# Nanobody mutations at a toxin interface

The target is a toxin: MEIHRSARKHGVADADILHAAERYVVAYSLDDDGPPWRELRLGPGGAGNLLEIVVLLLDDGTELIIHAMRMRSQYRDLLP

The starting binder is a nanobody, numbered sequentially along its chain: QVQLVESGGGLVQAGGSLRLSCAASGSSFSVILMGWYRQAPGKQRELVAAIHDDGRISYGDFVKGRFTISRGNAKNTVYLQMNSLSVEDTAVYYCAAIVSELGKDVPFYWGQGTQVTVSS

Backbone model:
């Protein structure tokens, strides 16, 4: 799993990004057709803060994290 | 706001070639990925080729070396060189881009599409 520079623009440390992207609580596809597919993942960073992560899923199996920030309230209803 | 403008489609005989171009324009954005998708009637839209901002390239399995995506000298411009075309390549070809914009998620933008028709 790789981190694209656009994922760092909100100041989340790489370790927290990876933790949330690998240990997400929920995931939703943002695209019906693909590849690539954008997948929204909601999960904790290393300290437990919820993050919103967008992963780009490529047809060669590459997973590229393109967005990461503290979860915005608009996603609260997607959590179990 | 980002706009994608594609050109270069048309009618070509089987075995022939076409070159598609696409340019992204707008303010306050950077391109993460830019490329081409195609959709034939009754089929799902499928990746043709994409180039990432780090230079990595992906091709759809059906391409099999026949098509080449490249970056143009102009900012945020890509080209698709399509060789050895067959009737199975007939589709609407869409330019698409994933961009980073301040204050937005990482949206997909799509062009209007350009028809490619391969006659036997």
């Amino acid at each position: 799993m790789e981190i694209h520079r656009s994922a760092r623009k909100h100041g989340v440390a790489d370790a927290d990004i990876l933790h949330a992207a690998e240990r997400y609580v929920v995931a939703y596809s943002l695209d019906d057709d693909g590849p690539p597919w954008r997948e929204l993942r909601l999960g904790p960073g290393g300290a437990g803060n919820l993050l919103e992560i967008v992963v780009l899923l490529l047809d060669d199996g590459t997973e590229l994290i393109i967005h990461a920030m503290r979860m915005r309230s608009q996603y609260r209803d997607l959590l179990p | 706001q980002v706009q994608l403008v594609e050109s270069g489609g048309g009618l070509v005989q089987a075995g022939g070639s076409l070159r598609l171009s696409c340019a992204a324009s707008g303010s306050s954005f950077s391109v993460i990925l830019m490329g081409w998708y195609r959709q034939a009637p009754g089929k799902q839209r499928e990746l043709v080729a994409a180039i990432h901002d780090d230079g990595r390239i992906s091709y759809g399995d059906f391409v099999k070396g026949r098509f080449t995506i490249s970056r143009g000298n102009a900012k945020n411009t890509v080209y698709l060189q399509m060789n050895s075309l067959s009737v199975e390549d007939t589709a609407v070809y869409y330019c698409a881009a994933i961009v980073s914009e301040l204050g937005k998620d990482v949206p997909f933008y799509w062009g209007q599409g350009t028809q490619v028709t391969v006659s036997s």

Every gain, loss and tie below, like every structure, is computed rather than measured.

1. Does R to E at position 56, in the binder's CDR2, bring stronger binding? No, predicted binding weakens, so the starting design remains the baseline, the best design so far. R56 forms a salt bridge with the target's E2, whereas the variant has no reliable pose. Reversing the charge probably turns attraction into repulsion.

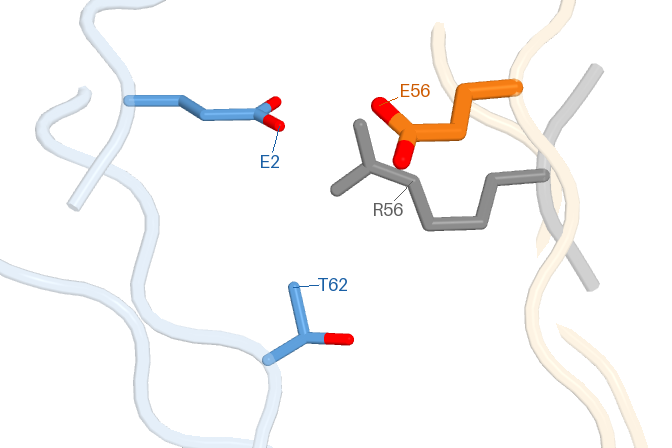
R to E at position 56 near target E2 and T62, with the old side chain gray, the new one orange and target residues blue. In every panel, a dashed line is a polar contact in that particular model; the text goes by what most predictions agree on, which may be fewer bonds.

2. Would S to E at position 58, in CDR2, tend to improve or spoil binding? It is predicted to improve it, and E58 joins the baseline. Serine only grazes target L58 and D59, and glutamate extends that light contact to P35 and P36. The benefit may be indirect, since binder R56 now rests against target L58, and binder I98 against target R38.

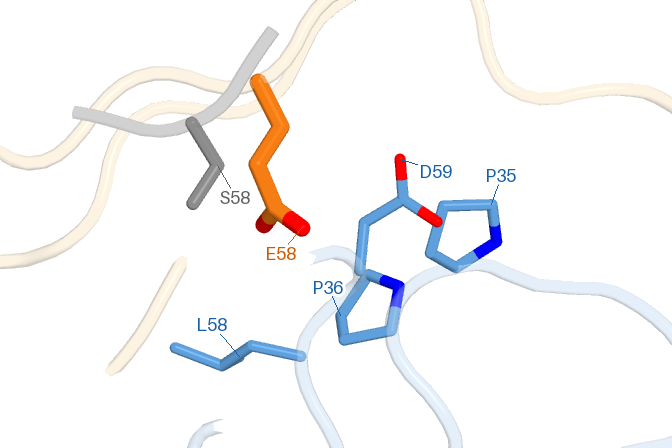
S to E at position 58, with target P35, P36, L58 and D59.

3. Is I to L at position 32, in CDR1, worth making together with S to R at position 100, in CDR3? Probably not: binding is predicted to fall steeply. In the baseline, I32 nestles against target H4, S6 and I66, while S100 hydrogen-bonds to target K9. The variant cannot be placed with confidence. Either leucine's different branching or a bulky positive group beside that lysine could be responsible.

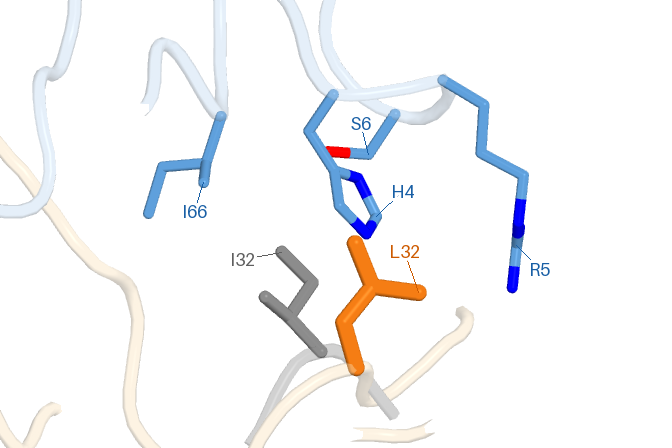
I to L at position 32, overlaid on the earlier pose, with target H4, R5, S6 and I66.

4. Does R to H at position 56 affect how the binder holds the target? It seems to: modelled binding weakens. Arginine pairs with target E2 and lies against target L58, but histidine merely brushes L58 and D60. Both replacements tried so far suggest that this position benefits from a long, positively charged side chain.

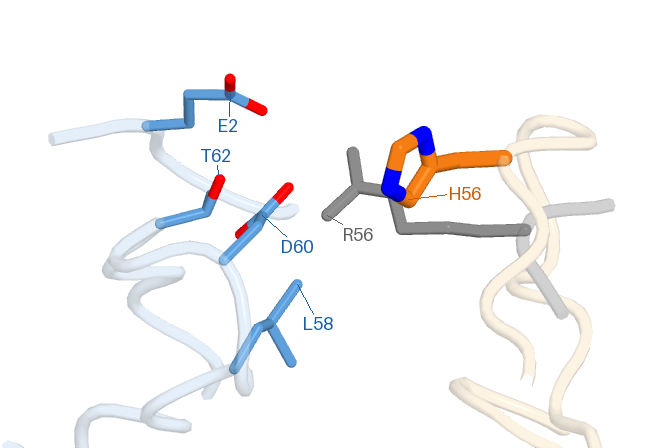
R to H at position 56, with target E2, L58, D60 and T62.

5. Does I to Y at position 32 favor or disfavor binding? It strongly disfavors predicted binding. Isoleucine's fit against target H4, S6 and I66 gives way to an uncertain pose, perhaps because the aromatic ring needs more room than this patch offers.

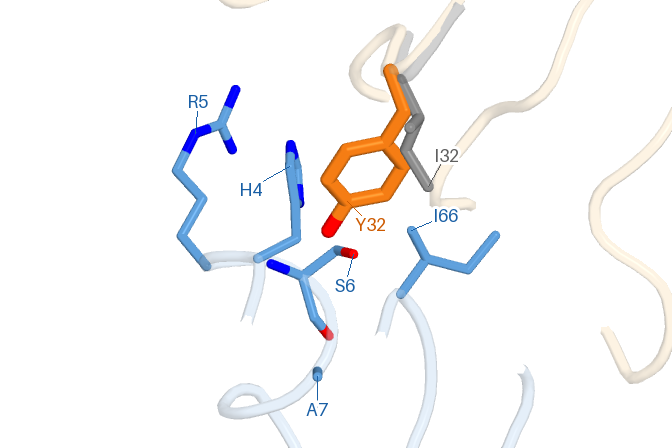
I to Y at position 32, overlaid on the earlier pose, with target H4, S6 and I66.

6. Do E to D at position 58 and V to L at position 106, in CDR3, strengthen binding? No, computed binding is far weaker. Binder E58 makes only glancing contacts, but V106 sits against target V54, I66 and H67, with its backbone hydrogen-bonded to target R38. No dependable pose emerges for the variant. Leucine may crowd that site, although its effect cannot be separated from that of the shorter acid.

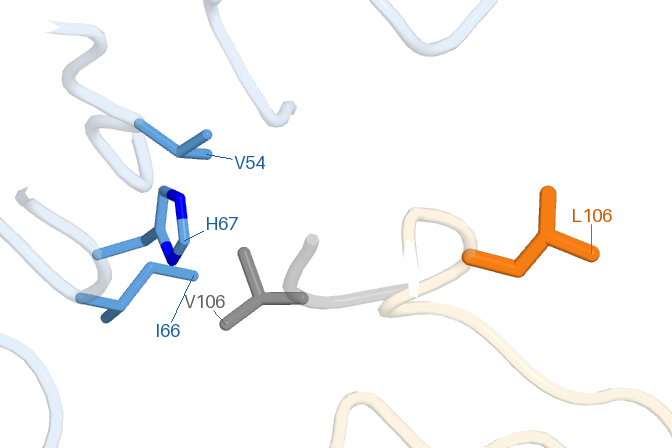
V to L at position 106, overlaid on the earlier pose, with target V54, I66 and H67.

7. Would S to T at position 100 improve or spoil binding? The prediction suggests neither, so the baseline keeps serine. Threonine gives up the hydrogen bond to target K9 and only skims S6 and K9, while the binder's framework R45 gains a hydrogen bond to the backbone of target D33. The bond to K9 appears dispensable, or at least replaceable.

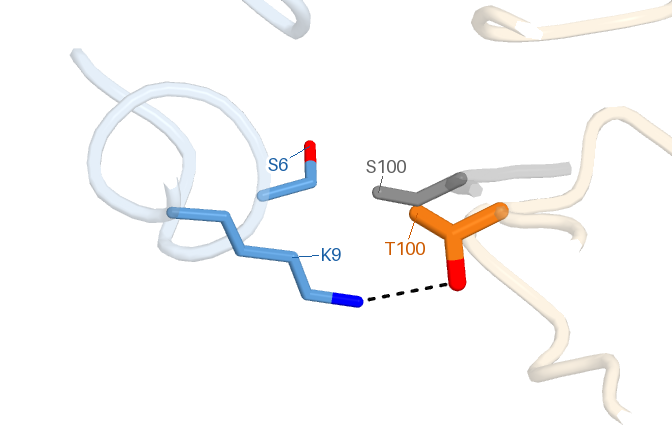
S to T at position 100, with target S6 and K9.

8. Are I to W at position 98 and L to W at position 102, both in CDR3, worth making? Probably not, as a large loss of binding is expected. Binder I98 leans on target R38 and L56, and binder L102 on target K9 and H10. With two tryptophans, the binder's placement is unresolved. Excess bulk at either position is a plausible cause.

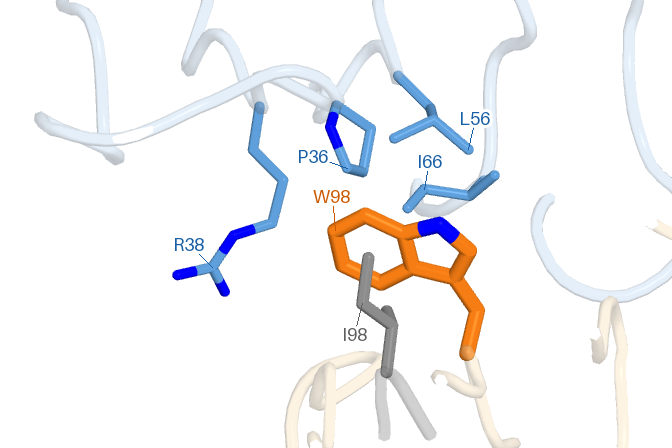
I to W at position 98, with target P36, R38, L56 and I66.

9. Does I to D at position 98 affect binding? It appears to: predicted binding drops sharply. Isoleucine offers a nonpolar surface to target R38 and L56, and the aspartate variant finds no convincing pose. An acid might seem a natural partner for arginine, but burying a charge beside leucine probably costs more than that pairing could return.

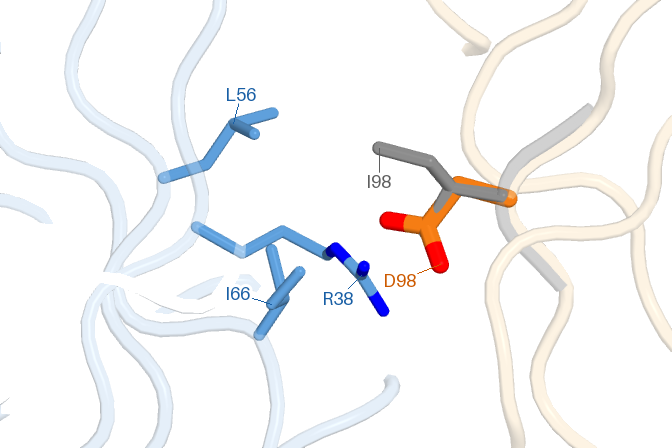
I to D at position 98, overlaid on the earlier pose, with target R38, L56 and I66.

10. Do D to T at position 53, in CDR2, and K to G at position 104, in CDR3, favor or disfavor binding? They greatly favor predicted binding, and both enter the baseline. Binder T53 keeps aspartate's hydrogen bond to target H4 and trades the salt bridge with R5 for a backbone hydrogen bond. Where K104 hardly meets target H10, H67 and R72, G104 hydrogen-bonds through its backbone to H67. Glycine may let the loop settle closer while removing a positive charge near R72, but neither mutation is tested alone.

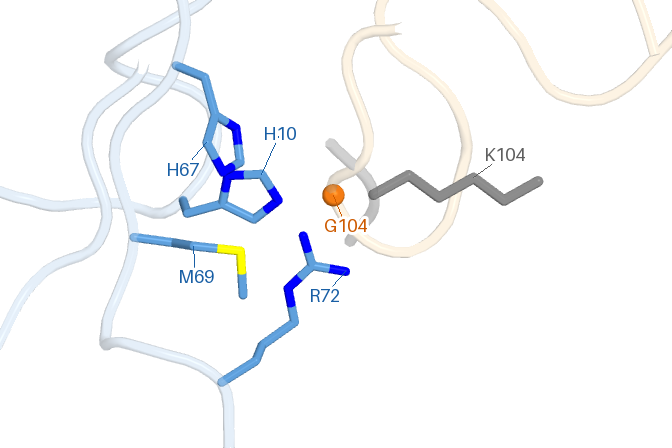
K to G at position 104, with target H10, H67, M69 and R72.

11. Does L to R at position 102 give stronger binding than the baseline? No, modelled binding is much weaker. L102 now has no consistent target contact, and arginine just reaches target K9. Like charges may repel, and binder I32 loses a backbone hydrogen bond to target H4, but other contacts are gained and the size of the drop remains unexplained.

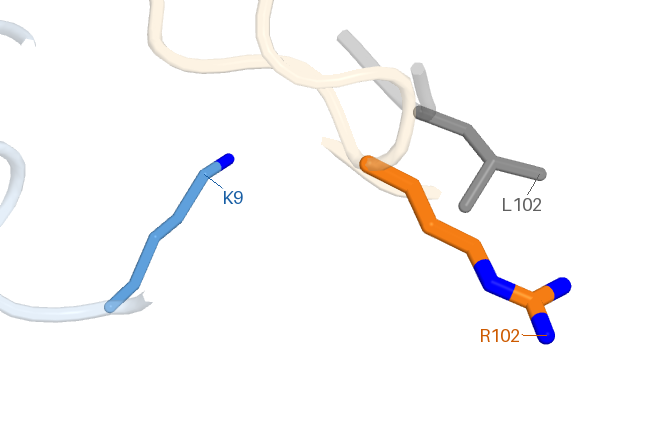
L to R at position 102, with target K9.

12. Would V to Y at position 106 and F to W at position 108, both in CDR3, improve or spoil binding? They are predicted to spoil it badly. Tyrosine exchanges valine's contact with target V54 for I66 and adds a hydrogen bond to H67. Tryptophan keeps phenylalanine's contact with target P36 and adds R38 and L56. However, binder G104 loses its backbone bond to H67, so the larger rings may gain their contacts by displacing the loop.

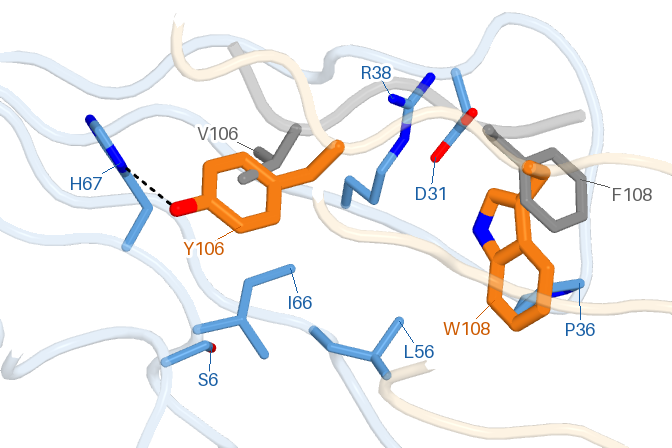
V to Y at position 106 and F to W at position 108, with target P36, R38, L56, I66 and H67.

13. Is S to Q at position 100 worthwhile? Probably not: computed binding falls a long way. In this baseline, serine lightly touches target K9, whereas glutamine leaves the pose in doubt. Both are polar and threonine is tolerated, so length is the likelier problem.

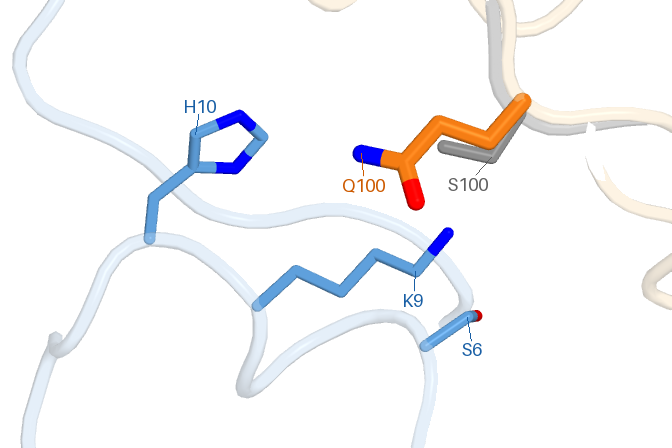
S to Q at position 100, overlaid on the earlier pose, with target S6, K9 and H10.

14. Does I to Y at position 32 affect binding now that the binder carries T53 and G104? It seems to: predicted binding again weakens severely. I32 contacts target H4, S6 and I66 and now also makes a backbone hydrogen bond to H4. The tyrosine variant has no trustworthy pose in either background, which supports the idea of a tight space.

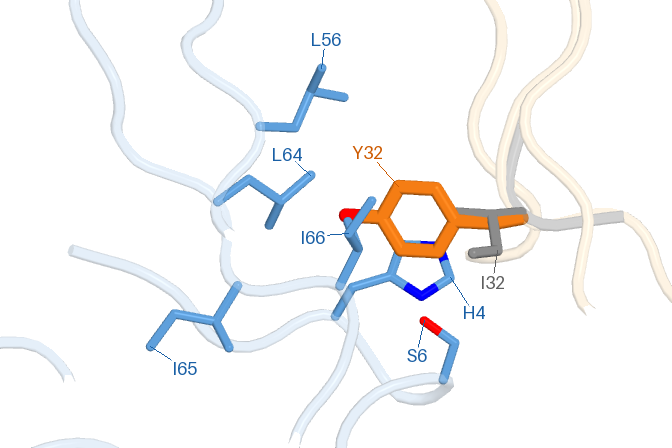
I to Y at position 32, overlaid on the earlier pose, with target H4, S6, L64 and I66.

15. Does F to K at position 108 favor or disfavor binding? It favors modelled binding, and K108 joins the baseline. Phenylalanine rests on target P36, while lysine hydrogen-bonds to the backbone of D33 in the same target loop. Binder V106 also regains contact with target I66. Because that loop carries the acidic D31 and D33, it may suit a flexible positive side chain better than a ring.

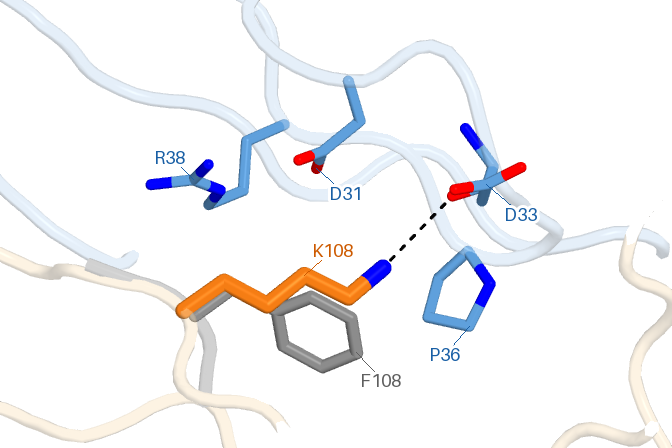
F to K at position 108, with target D31, D33, P36 and R38.

16. Do E to N at position 58 and D to W at position 105, in CDR3, bring stronger binding? No, binding is predicted to be far weaker. By now, E58 lies against target L58 and hydrogen-bonds to the backbone of D59, whereas asparagine only brushes them. Tryptophan meets target L30, V54 and Y75 and removes the acid that D105 holds near target E52, but forfeits its salt bridge with R72. The polar contacts lost at either position may outweigh the added packing.

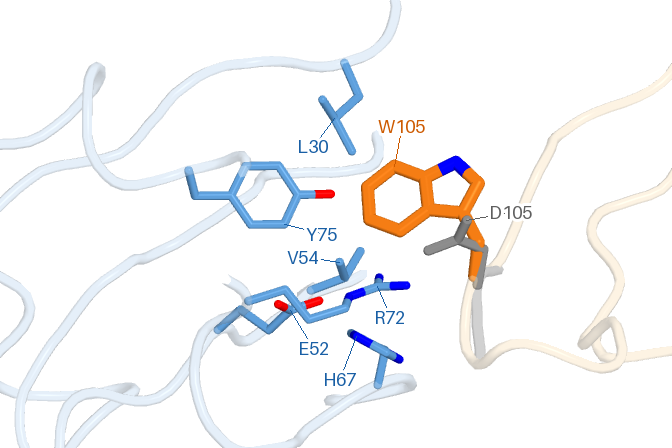
D to W at position 105, with target L30, E52, V54, R72 and Y75.

17. Would H to L at position 52, in CDR2, improve or spoil binding? It is expected to do neither, and the baseline keeps histidine. H52 sits against target L58, while leucine makes faint contact with target L56 and L64. Histidine's packing therefore seems to be a minor contribution.

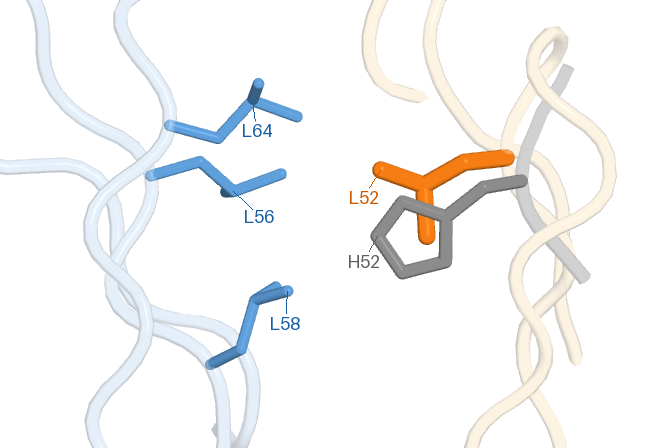
H to L at position 52, with target L56, L58 and L64.

18. Is S to M at position 100 worth making? Probably not, since predicted binding falls. Serine hydrogen-bonds to target K9 in this baseline, and methionine instead lies along S6 and K9. As threonine loses that bond without penalty and glutamine fares poorly, small size probably matters more here than the bond itself.

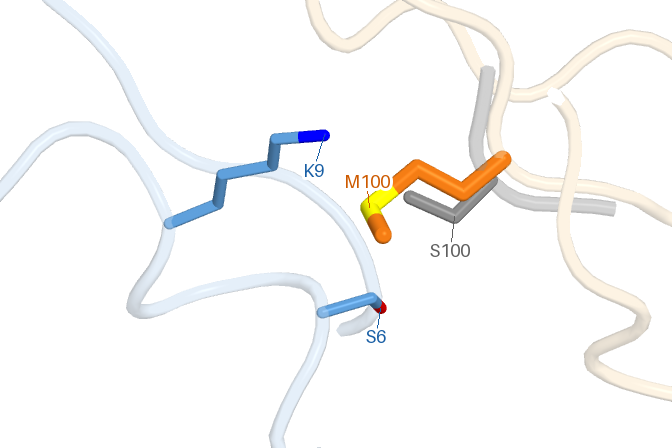
S to M at position 100, with target S6 and K9.

The best design overall combines D to T at position 53, S to E at position 58, K to G at position 104 and F to K at position 108. It has a confidently modelled interface and is predicted to bind far better than the start.

Its sequence is: QVQLVESGGGLVQAGGSLRLSCAASGSSFSVILMGWYRQAPGKQRELVAAIHTDGRIEYGDFVKGRFTISRGNAKNTVYLQMNSLSVEDTAVYYCAAIVSELGGDVPKYWGQGTQVTVSS

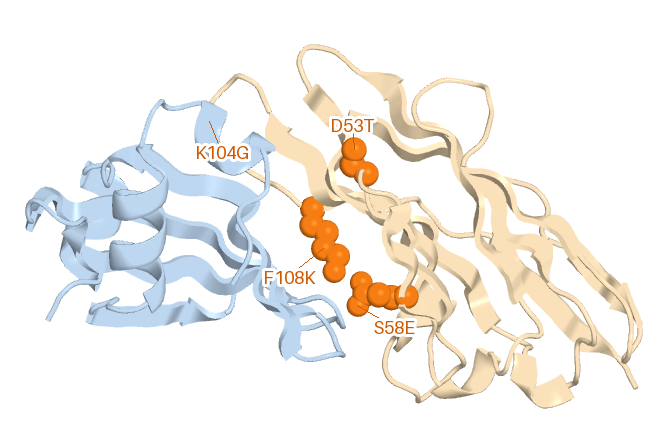
The final complex, with the target pale blue, the binder pale orange and side chains that differ from the start as orange spheres.

The predictions favor a binder with compact nonpolar side chains against the target's strands: I32 on target I66 and nearby H4 and S6, I98 on target R38, and V106 on target V54, I66 and H67. Around these, they favor charged side chains with specific partners: R56 with target E2, E58 with the backbone of target D59, D105 with target R72, and K108 with the backbone of target D33. They also prefer serine or threonine at position 100, and T53 together with G104. The evidence for T53, G104, D105 and V106 comes only from paired mutations.

The predictions argue against tyrosine at binder position 32, removing the positive charge at 56, an acid at 98, long side chains at 100 and arginine at 102. Every variant that introduces a large aromatic residue into CDR3 is predicted to bind much more weakly, even when the ring makes new contacts.